The target is 5-hydroxyisourate hydrolase: MSKITSHVLDASRGKPAEGVPISLERNNDGKWVELSKASTNSDGRAPDLWSDGMKLEAGIYRLTFDTQKYFQSIGVKGFYPHVPIVFEIHDAAQHYHVPLLISPFSYSTYRGS

The starting nanobody, numbered sequentially along its chain: QVQLVESGGGLVQPGGSLRLSCAASGRADFGRTMAMAAWFRQAPGQGLEAVATIITMFGGSYYADSVKGRFTISRDNSKNTLYLQMNSLRAEDTAVYYCAAAESLSDLNYYWGQGTLVTVSS

The two are predicted to dock like this:
Amino acid sequence: MSKITSHVLDASRGKPAEGVPISLERNNDGKWVELSKASTNSDGRAPDLWSDGMKLEAGIYRLTFDTQKYFQSIGVKGFYPHVPIVFEIHDAAQHYHVPLLISPFSYSTYRGS
Amino acid sequence: QVQLVESGGGLVQPGGSLRLSCAASGRADFGRTMAMAAWFRQAPGQGLEAVATIITMFGGSYYADSVKGRFTISRDNSKNTLYLQMNSLRAEDTAVYYCAAAESLSDLNYYWGQGTLVTVSS
């Protein structure tokens, strides 16, 4: 129920982005602590990013997407070596879905549902 | 129901221009109910290729490298119509062009039009 999830869409190809490595970190007193790593599946989702044993807490989090690995795997040269997305959770009882829309030279993120 | 109808295809000389239209009806609304709209194409013997996309939330447009700078996707919400302006056409742009739309970015179940043929004669 309470968790952090993500979804990666290749907007330039109109399809999910498979094989995007994602790391999830939490900021503890100015230091980033890794909570998990996963890669997106054929649906562009990373179900292994949040395991059932993890407890969501209020705080500052960072998702880092290795979009360069993805574009290299399909023979495309992108502009960004990776994409870090920092966000803050105040209410730990909610689900936080943080998708990424990618193309070789741009990206967008938002809080999804 | 969702209905997408393309028009504007035809025969054009290399270097010419053509504008494709996609009229939406029923539950489909390019400015409201559709999270994503796109033009795809399929040349003879080739797979389906996304040509241009537009994301409703951001209004941002994305293009395949092969058409960047030559094609422009746009929409007119008052007419509930999606457009593809194609300039500087080349023989390799010959394809059937499809209008597509999805209600959600998190589950890309595209609705498709029937397609319109564009032929660029060399």
């Amino acid at each position: 129920m309470s968790k952090i999830t993500s979804h990666v869409l290749d907007a330039s190809r109109g399809k999910p982005a498979e094989g995007v490595p994602i790391s999830l970190e939490r900021n503890n007193d100015g230091k980033w602590v890794e909570l998990s790593k996963a890669s997106t599946n054929s649906d562009g989702r990373a179900p292994d990013l949040w395991s059932d044993g993890m407890k969501l807490e209020a705080g500052i989090y960072r998702l880092t997407f290795d979009t360069q690995k993805y574009f290299q795997s399909i023979g495309v040269k992108g502009f960004y070596p990776h994409v870090p997305i920092v966000f803050e959770i105040h209410d730990a009882a909610q689900h936080y879905h943080v998708p990424l829309l990618i193309s070789p030279f741009s990206y967008s993120t938002y809080r999804g549902s | 129901q969702v209905q997408l109808v393309e028009s504007g295809g035809g025969l054009v000389q290399p270097g010419g221009s053509l504008r494709l239209s996609c009229a939406a009806s029923g539950r489909a609304d390019f400015g409201r109910t559709m999270a994503m709209a796109a033009w795809f194409r399929q040349a003879p013997g080739q797979g389906l290729e996304a040509v241009a996309t537009i994301i409703t939330m951001f209004g941002g447009s994305y293009y395949a490298d092969s058409v960047k700078g030559r094609f422009t996707i746009s929409r007119d919400n008052s007419k509930n119509t999606l457009y593809l302006q194609m300039n500087s056409l080349r023989a390799e742009d010959t394809a059937v062009y499809y209008c597509a739309a999805a209600e959600s970015l998190s589950d890309l179940n595209y609705y498709w039009g029937q397609g319109t043929l564009v032929t660029v004669s060399s």

Every structure and every effect on binding described here is a computational prediction, not a measurement.

## Y62I

What happens when the binder's CDR2 trades a tyrosine for isoleucine in Y62I? The design is predicted to bind more weakly than the start. Y62 rests against target A11 and S103, whereas the isoleucine variant cannot be placed on the target with confidence. A branched hydrocarbon may be a poor neighbor for the serine, and the start remains the incumbent.

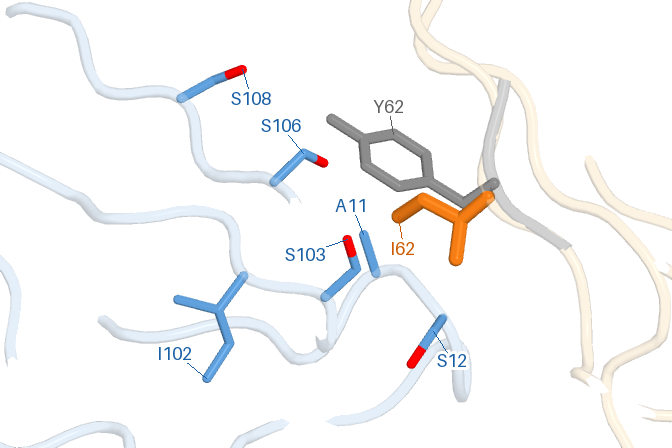
Y62I laid onto the earlier pose near target A11, S12 and S103, with the old side chain gray, the new one orange and target residues blue. Throughout, dashed lines are the polar contacts of just the one model drawn; only those that persist from model to model count as bonds in the text.

## S106E

How does a negative charge in CDR3, S106E, fare? Predicted affinity is far higher. The binder's serine offers only a backbone hydrogen bond to target R45. Glutamate keeps that bond, adds a salt bridge to R45 and hydrogen bonds to target H7 and H97. Its length and charge appear to suit this cluster of arginine and histidines. S106E is carried forward in the new incumbent.

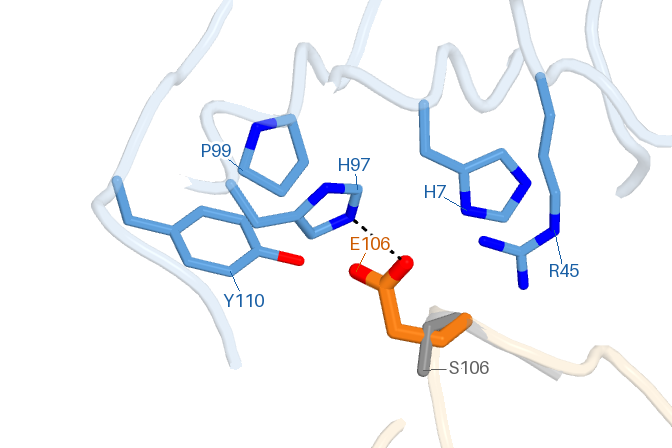
S106E with target H7, R45 and H97.

## M36F + M57R

What comes of pairing M36F in CDR1 with M57R in CDR2? Predicted binding is essentially unchanged. F36 packs against target L9, A11 and G14, which methionine only grazes, but R57 gives up the contact M57 has with target Y110, and binder L105 loses packing too. Gains and losses may cancel, and neither substitution is kept.

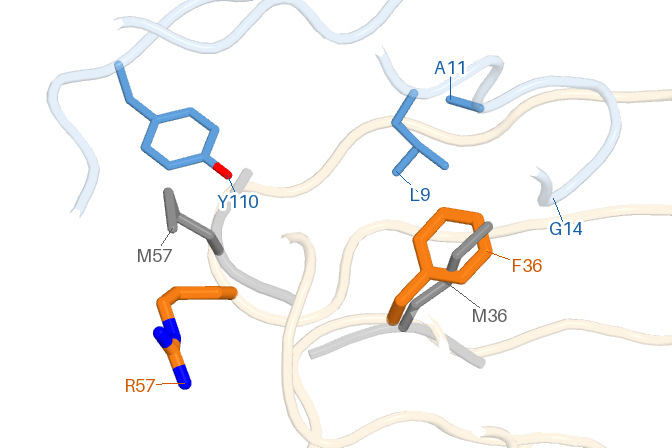
M36F + M57R with target L9, A11, G14 and Y110.

## L108W

What does extra bulk in CDR3 do in L108W? This design is predicted to bind much worse than the incumbent. Tryptophan retains leucine's contacts with target L9 and K15 and adds G14. Elsewhere, however, binder E106 loses its hydrogen bond to target H7, and binder L105 leaves target L9. The large ring may displace its neighbors in the loop, so L108 stays.

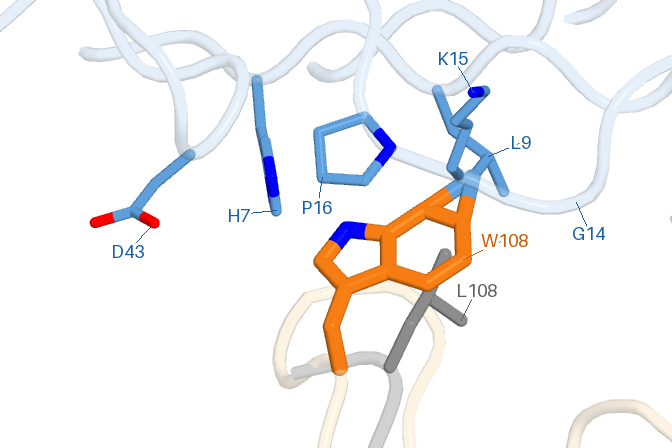
L108W with target L9, G14, K15 and P16.

## F58L + L105F

Suppose CDR2 and CDR3 exchange side chains in F58L + L105F: what follows? Predicted binding is greatly reduced. In the incumbent, F58 lies against target L101, S108 and Y110, and L105 against target L9 and L101. The variant has no reliable pose, so neither substitution can be blamed alone. Placement seems to matter even when overall composition is the same, and the pair is dropped.

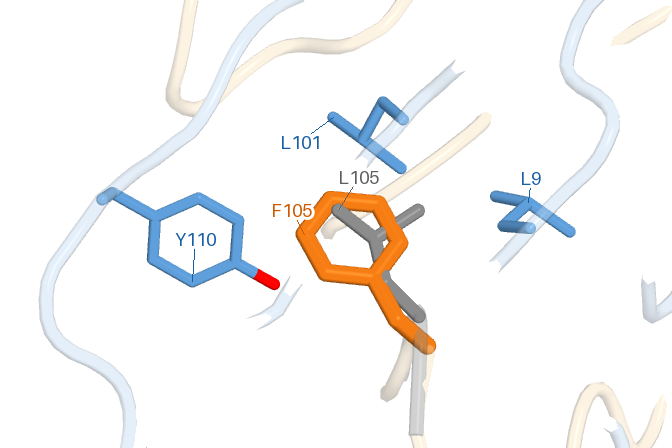
L105F with target L9, L101 and Y110.

## M57G + L105W

Which way does M57G + L105W go, removing a CDR2 side chain and enlarging one in CDR3? It is predicted to bind more tightly. Where leucine touches target L9 and L101, W105 also reaches H7 and P99 and hydrogen bonds to target Y110. G57 makes no lasting contact, binder F58 loses some packing, and the salt bridge from binder E106 disappears. The broad tryptophan ring plausibly outweighs these losses, though this pair alone cannot show that. Both substitutions enter the incumbent.

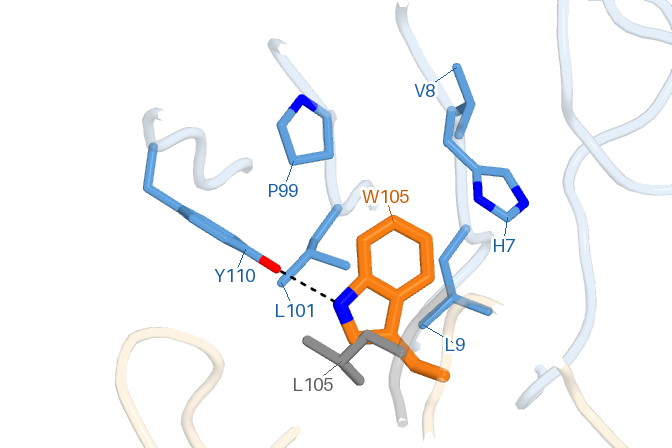
L105W with target H7, L9, P99, L101 and Y110.

## W105L

What if W105L restores the leucine while G57 stays? Predicted affinity is far lower. Leucine holds target L9 and L101 but loses H7, P99 and the hydrogen bond to target Y110. Salt bridges from binder E106 and D107 to target R45 do not compensate. This single substitution isolates the tryptophan as a major contributor, and the incumbent keeps it.

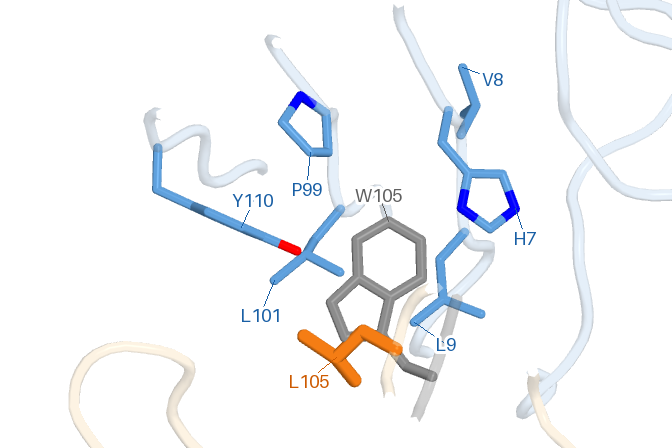
W105L with target H7, L9, P99, L101 and Y110.

## E106H + L108D

How does moving the negative charge along CDR3, with E106H + L108D, turn out? The design badly underperforms the incumbent in silico. E106 hydrogen bonds to target H7 and H97, and L108 now rests on target K15 and P16; with both replaced, the binder's position becomes uncertain. Losing the carboxylate, putting charge at a packing site, or both could be responsible. Neither is adopted.

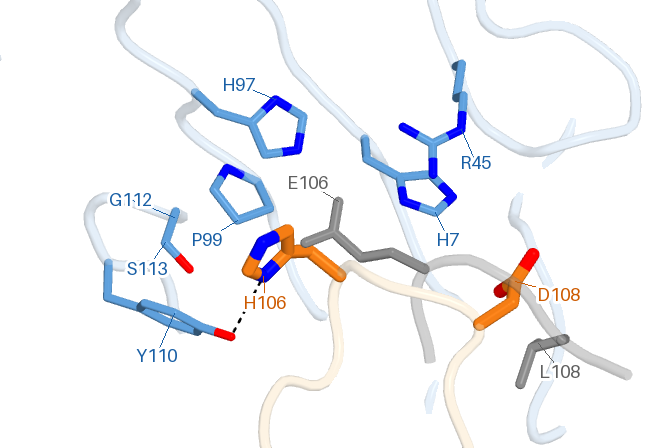
E106H + L108D with target H7, R45 and H97.

## E106G + L108I

And E106G + L108I, with glycine and an isomer of leucine at the same positions? Predicted binding is sharply reduced, and no dependable pose emerges. Glycine has no side chain to reach target H7 and H97 and may loosen the loop. Isoleucine looks milder, but its effect beside target K15 and P16 cannot be separated out. The incumbent stands.

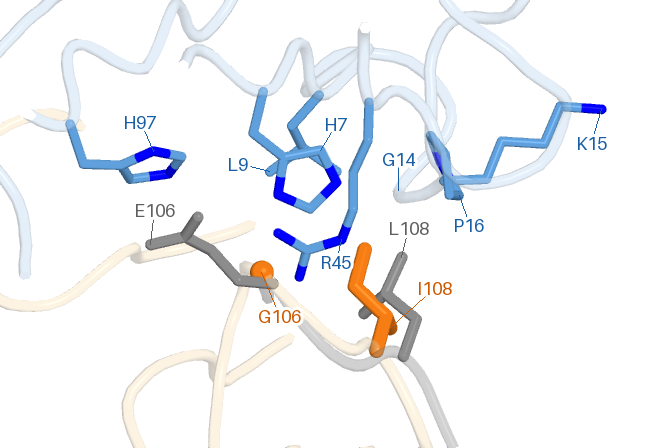
E106G + L108I with target H7, K15, P16, R45 and H97.

## Y62M

What does a flexible chain in place of a CDR2 ring, Y62M, bring? The design is predicted to bind far more weakly and is set aside. Methionine touches target A11 just as tyrosine does, and binder F58 and W105 even gain packing. The contacts do not explain this loss.

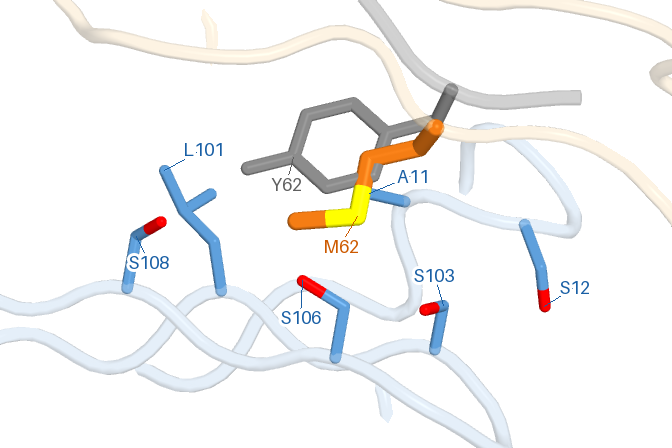
Y62M with target A11, S12 and S103.

## W105N

Where does W105N, a small polar side chain in CDR3, leave the design? Predicted affinity is much lower, and the complex cannot be modelled with confidence. Asparagine can donate a hydrogen bond as tryptophan does, but it lacks the surface to span target H7, L9, P99 and L101. Together with the leucine result, this suggests that the site favors a large ring. W105 remains.

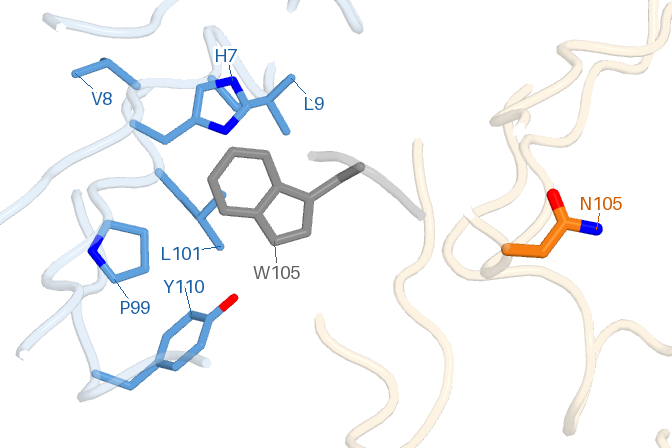
W105N laid onto the earlier pose, with target H7, L9, P99, L101 and Y110.

## I55V

Does trimming one carbon from CDR2 with I55V matter? Predicted binding is about the same. Valine packs against target L101 as isoleucine does, so the extra carbon seems dispensable, although binder M36 slips off target L9. The incumbent retains I55.

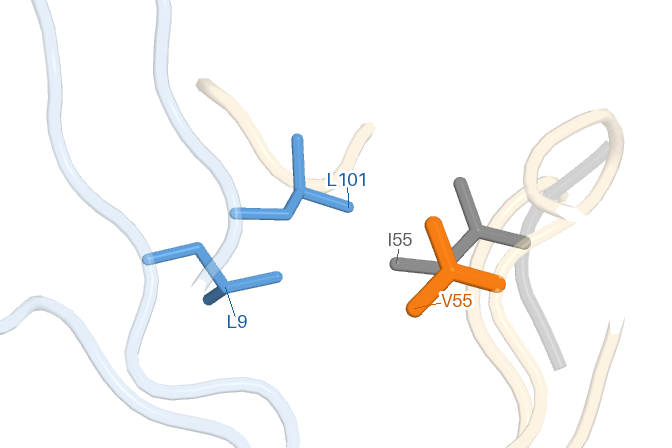
I55V with target L9 and L101.

## E106D + L108P

What results from a shorter acid and a proline in CDR3, E106D + L108P? The pair is predicted to bind far worse, with no trustworthy placement on the target. Aspartate keeps the charge but may fall short of target H7 and H97, while proline may bend the backbone beside target K15 and P16. Either could account for the result, and both are discarded.

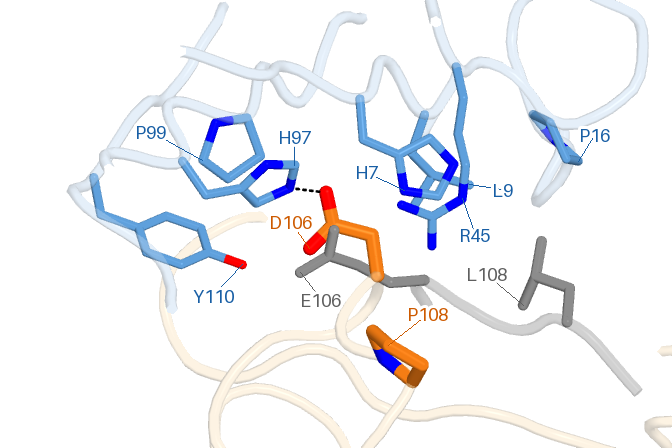
E106D + L108P with target H7, P16, R45 and H97.

## G59R + Y62L

How do two CDR2 substitutions, G59R + Y62L, compare with the incumbent? They underperform it in silico by a wide margin. G59 only brushes target L101, and arginine finds no stable partner. L62 still touches target A11, but binder T53 loses its hydrogen bond to the A11 backbone, and binder M36 leaves target G14. Either substitution may unsettle the fit against this target loop, and neither is kept.

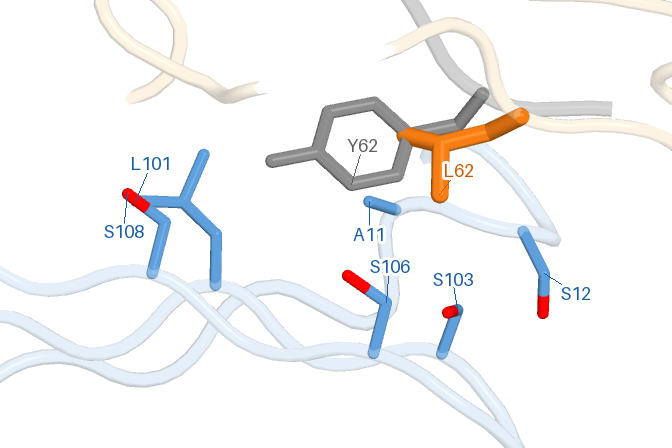
Y62L with target A11, S12 and S103.

## Y62T

What about Y62T, which puts a hydroxyl on a short side chain? Predicted binding is reduced. Threonine keeps tyrosine's contact with target A11, adds S12 and hydrogen bonds to the A11 backbone. These gains leave the outcome unexplained, a reminder that more contacts need not mean a better design. The incumbent is unchanged.

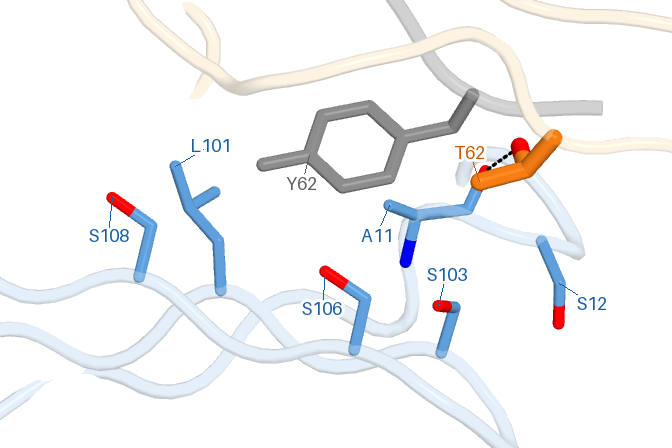
Y62T with target A11, S12 and S103.

## Y62N

And what about an amide there, Y62N? This design is predicted to bind better. Tyrosine packs only against target A11, while asparagine touches A11 and S12 and hydrogen bonds to target S103. Since threonine is also small and polar, the advantage may lie in the amide's reach and geometry toward S103. Y62N joins the incumbent.

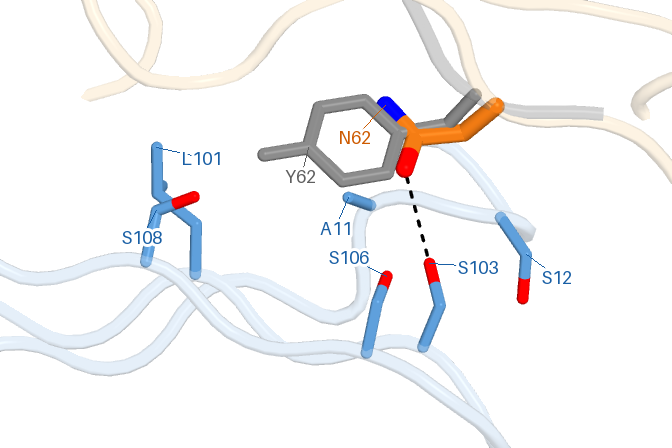
Y62N with target A11, S12 and S103.

## I55L

Does shifting a side-chain branch in CDR2 with I55L make a difference? Predicted affinity stays about level. Both isoleucine and leucine only skim target L9 and A11 here. As with valine, the position seems tolerant of similar aliphatic residues, and I55 stays.

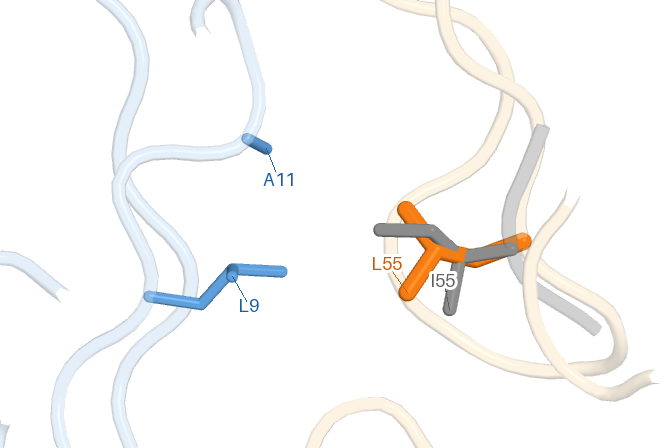
I55L with target L9 and A11.

## What the target wants

The best design carries M57G + Y62N + L105W + S106E and is predicted to bind far more tightly than the start, with a confidently modelled interface: QVQLVESGGGLVQPGGSLRLSCAASGRADFGRTMAMAAWFRQAPGQGLEAVATIITGFGGSNYADSVKGRFTISRDNSKNTLYLQMNSLRAEDTAVYYCAAAESWEDLNYYWGQGTLVTVSS

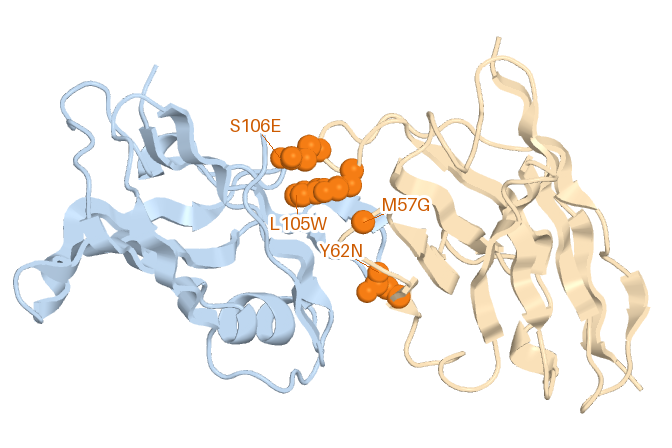
The final complex, with the target pale blue, the binder pale orange and side chains that differ from the start as orange spheres.

The predictions favor an interface built on two adjacent CDR3 residues. Binder position 105 does best with tryptophan, which covers target H7, L9, P99 and L101 and hydrogen bonds to target Y110. Position 106 does best with glutamate, which reaches target H7 and H97 while keeping a backbone hydrogen bond with R45. In CDR2, position 62 favors asparagine facing target S103, ahead of tyrosine, while isoleucine, methionine and threonine all trail tyrosine.

Around these, binder M36, A50, T53, L108 and Y110 hold the target stretch from A11 to P16, and binder F58 meets target S108 and Y110. Binder position 55 accepts valine or leucine, and position 57 needs no side chain in the best design.

The predictions argue against shrinking binder position 105 or enlarging 108 to tryptophan. They also disfavor every design that replaces E106 or F58, although each of those carries a second substitution that may share the blame.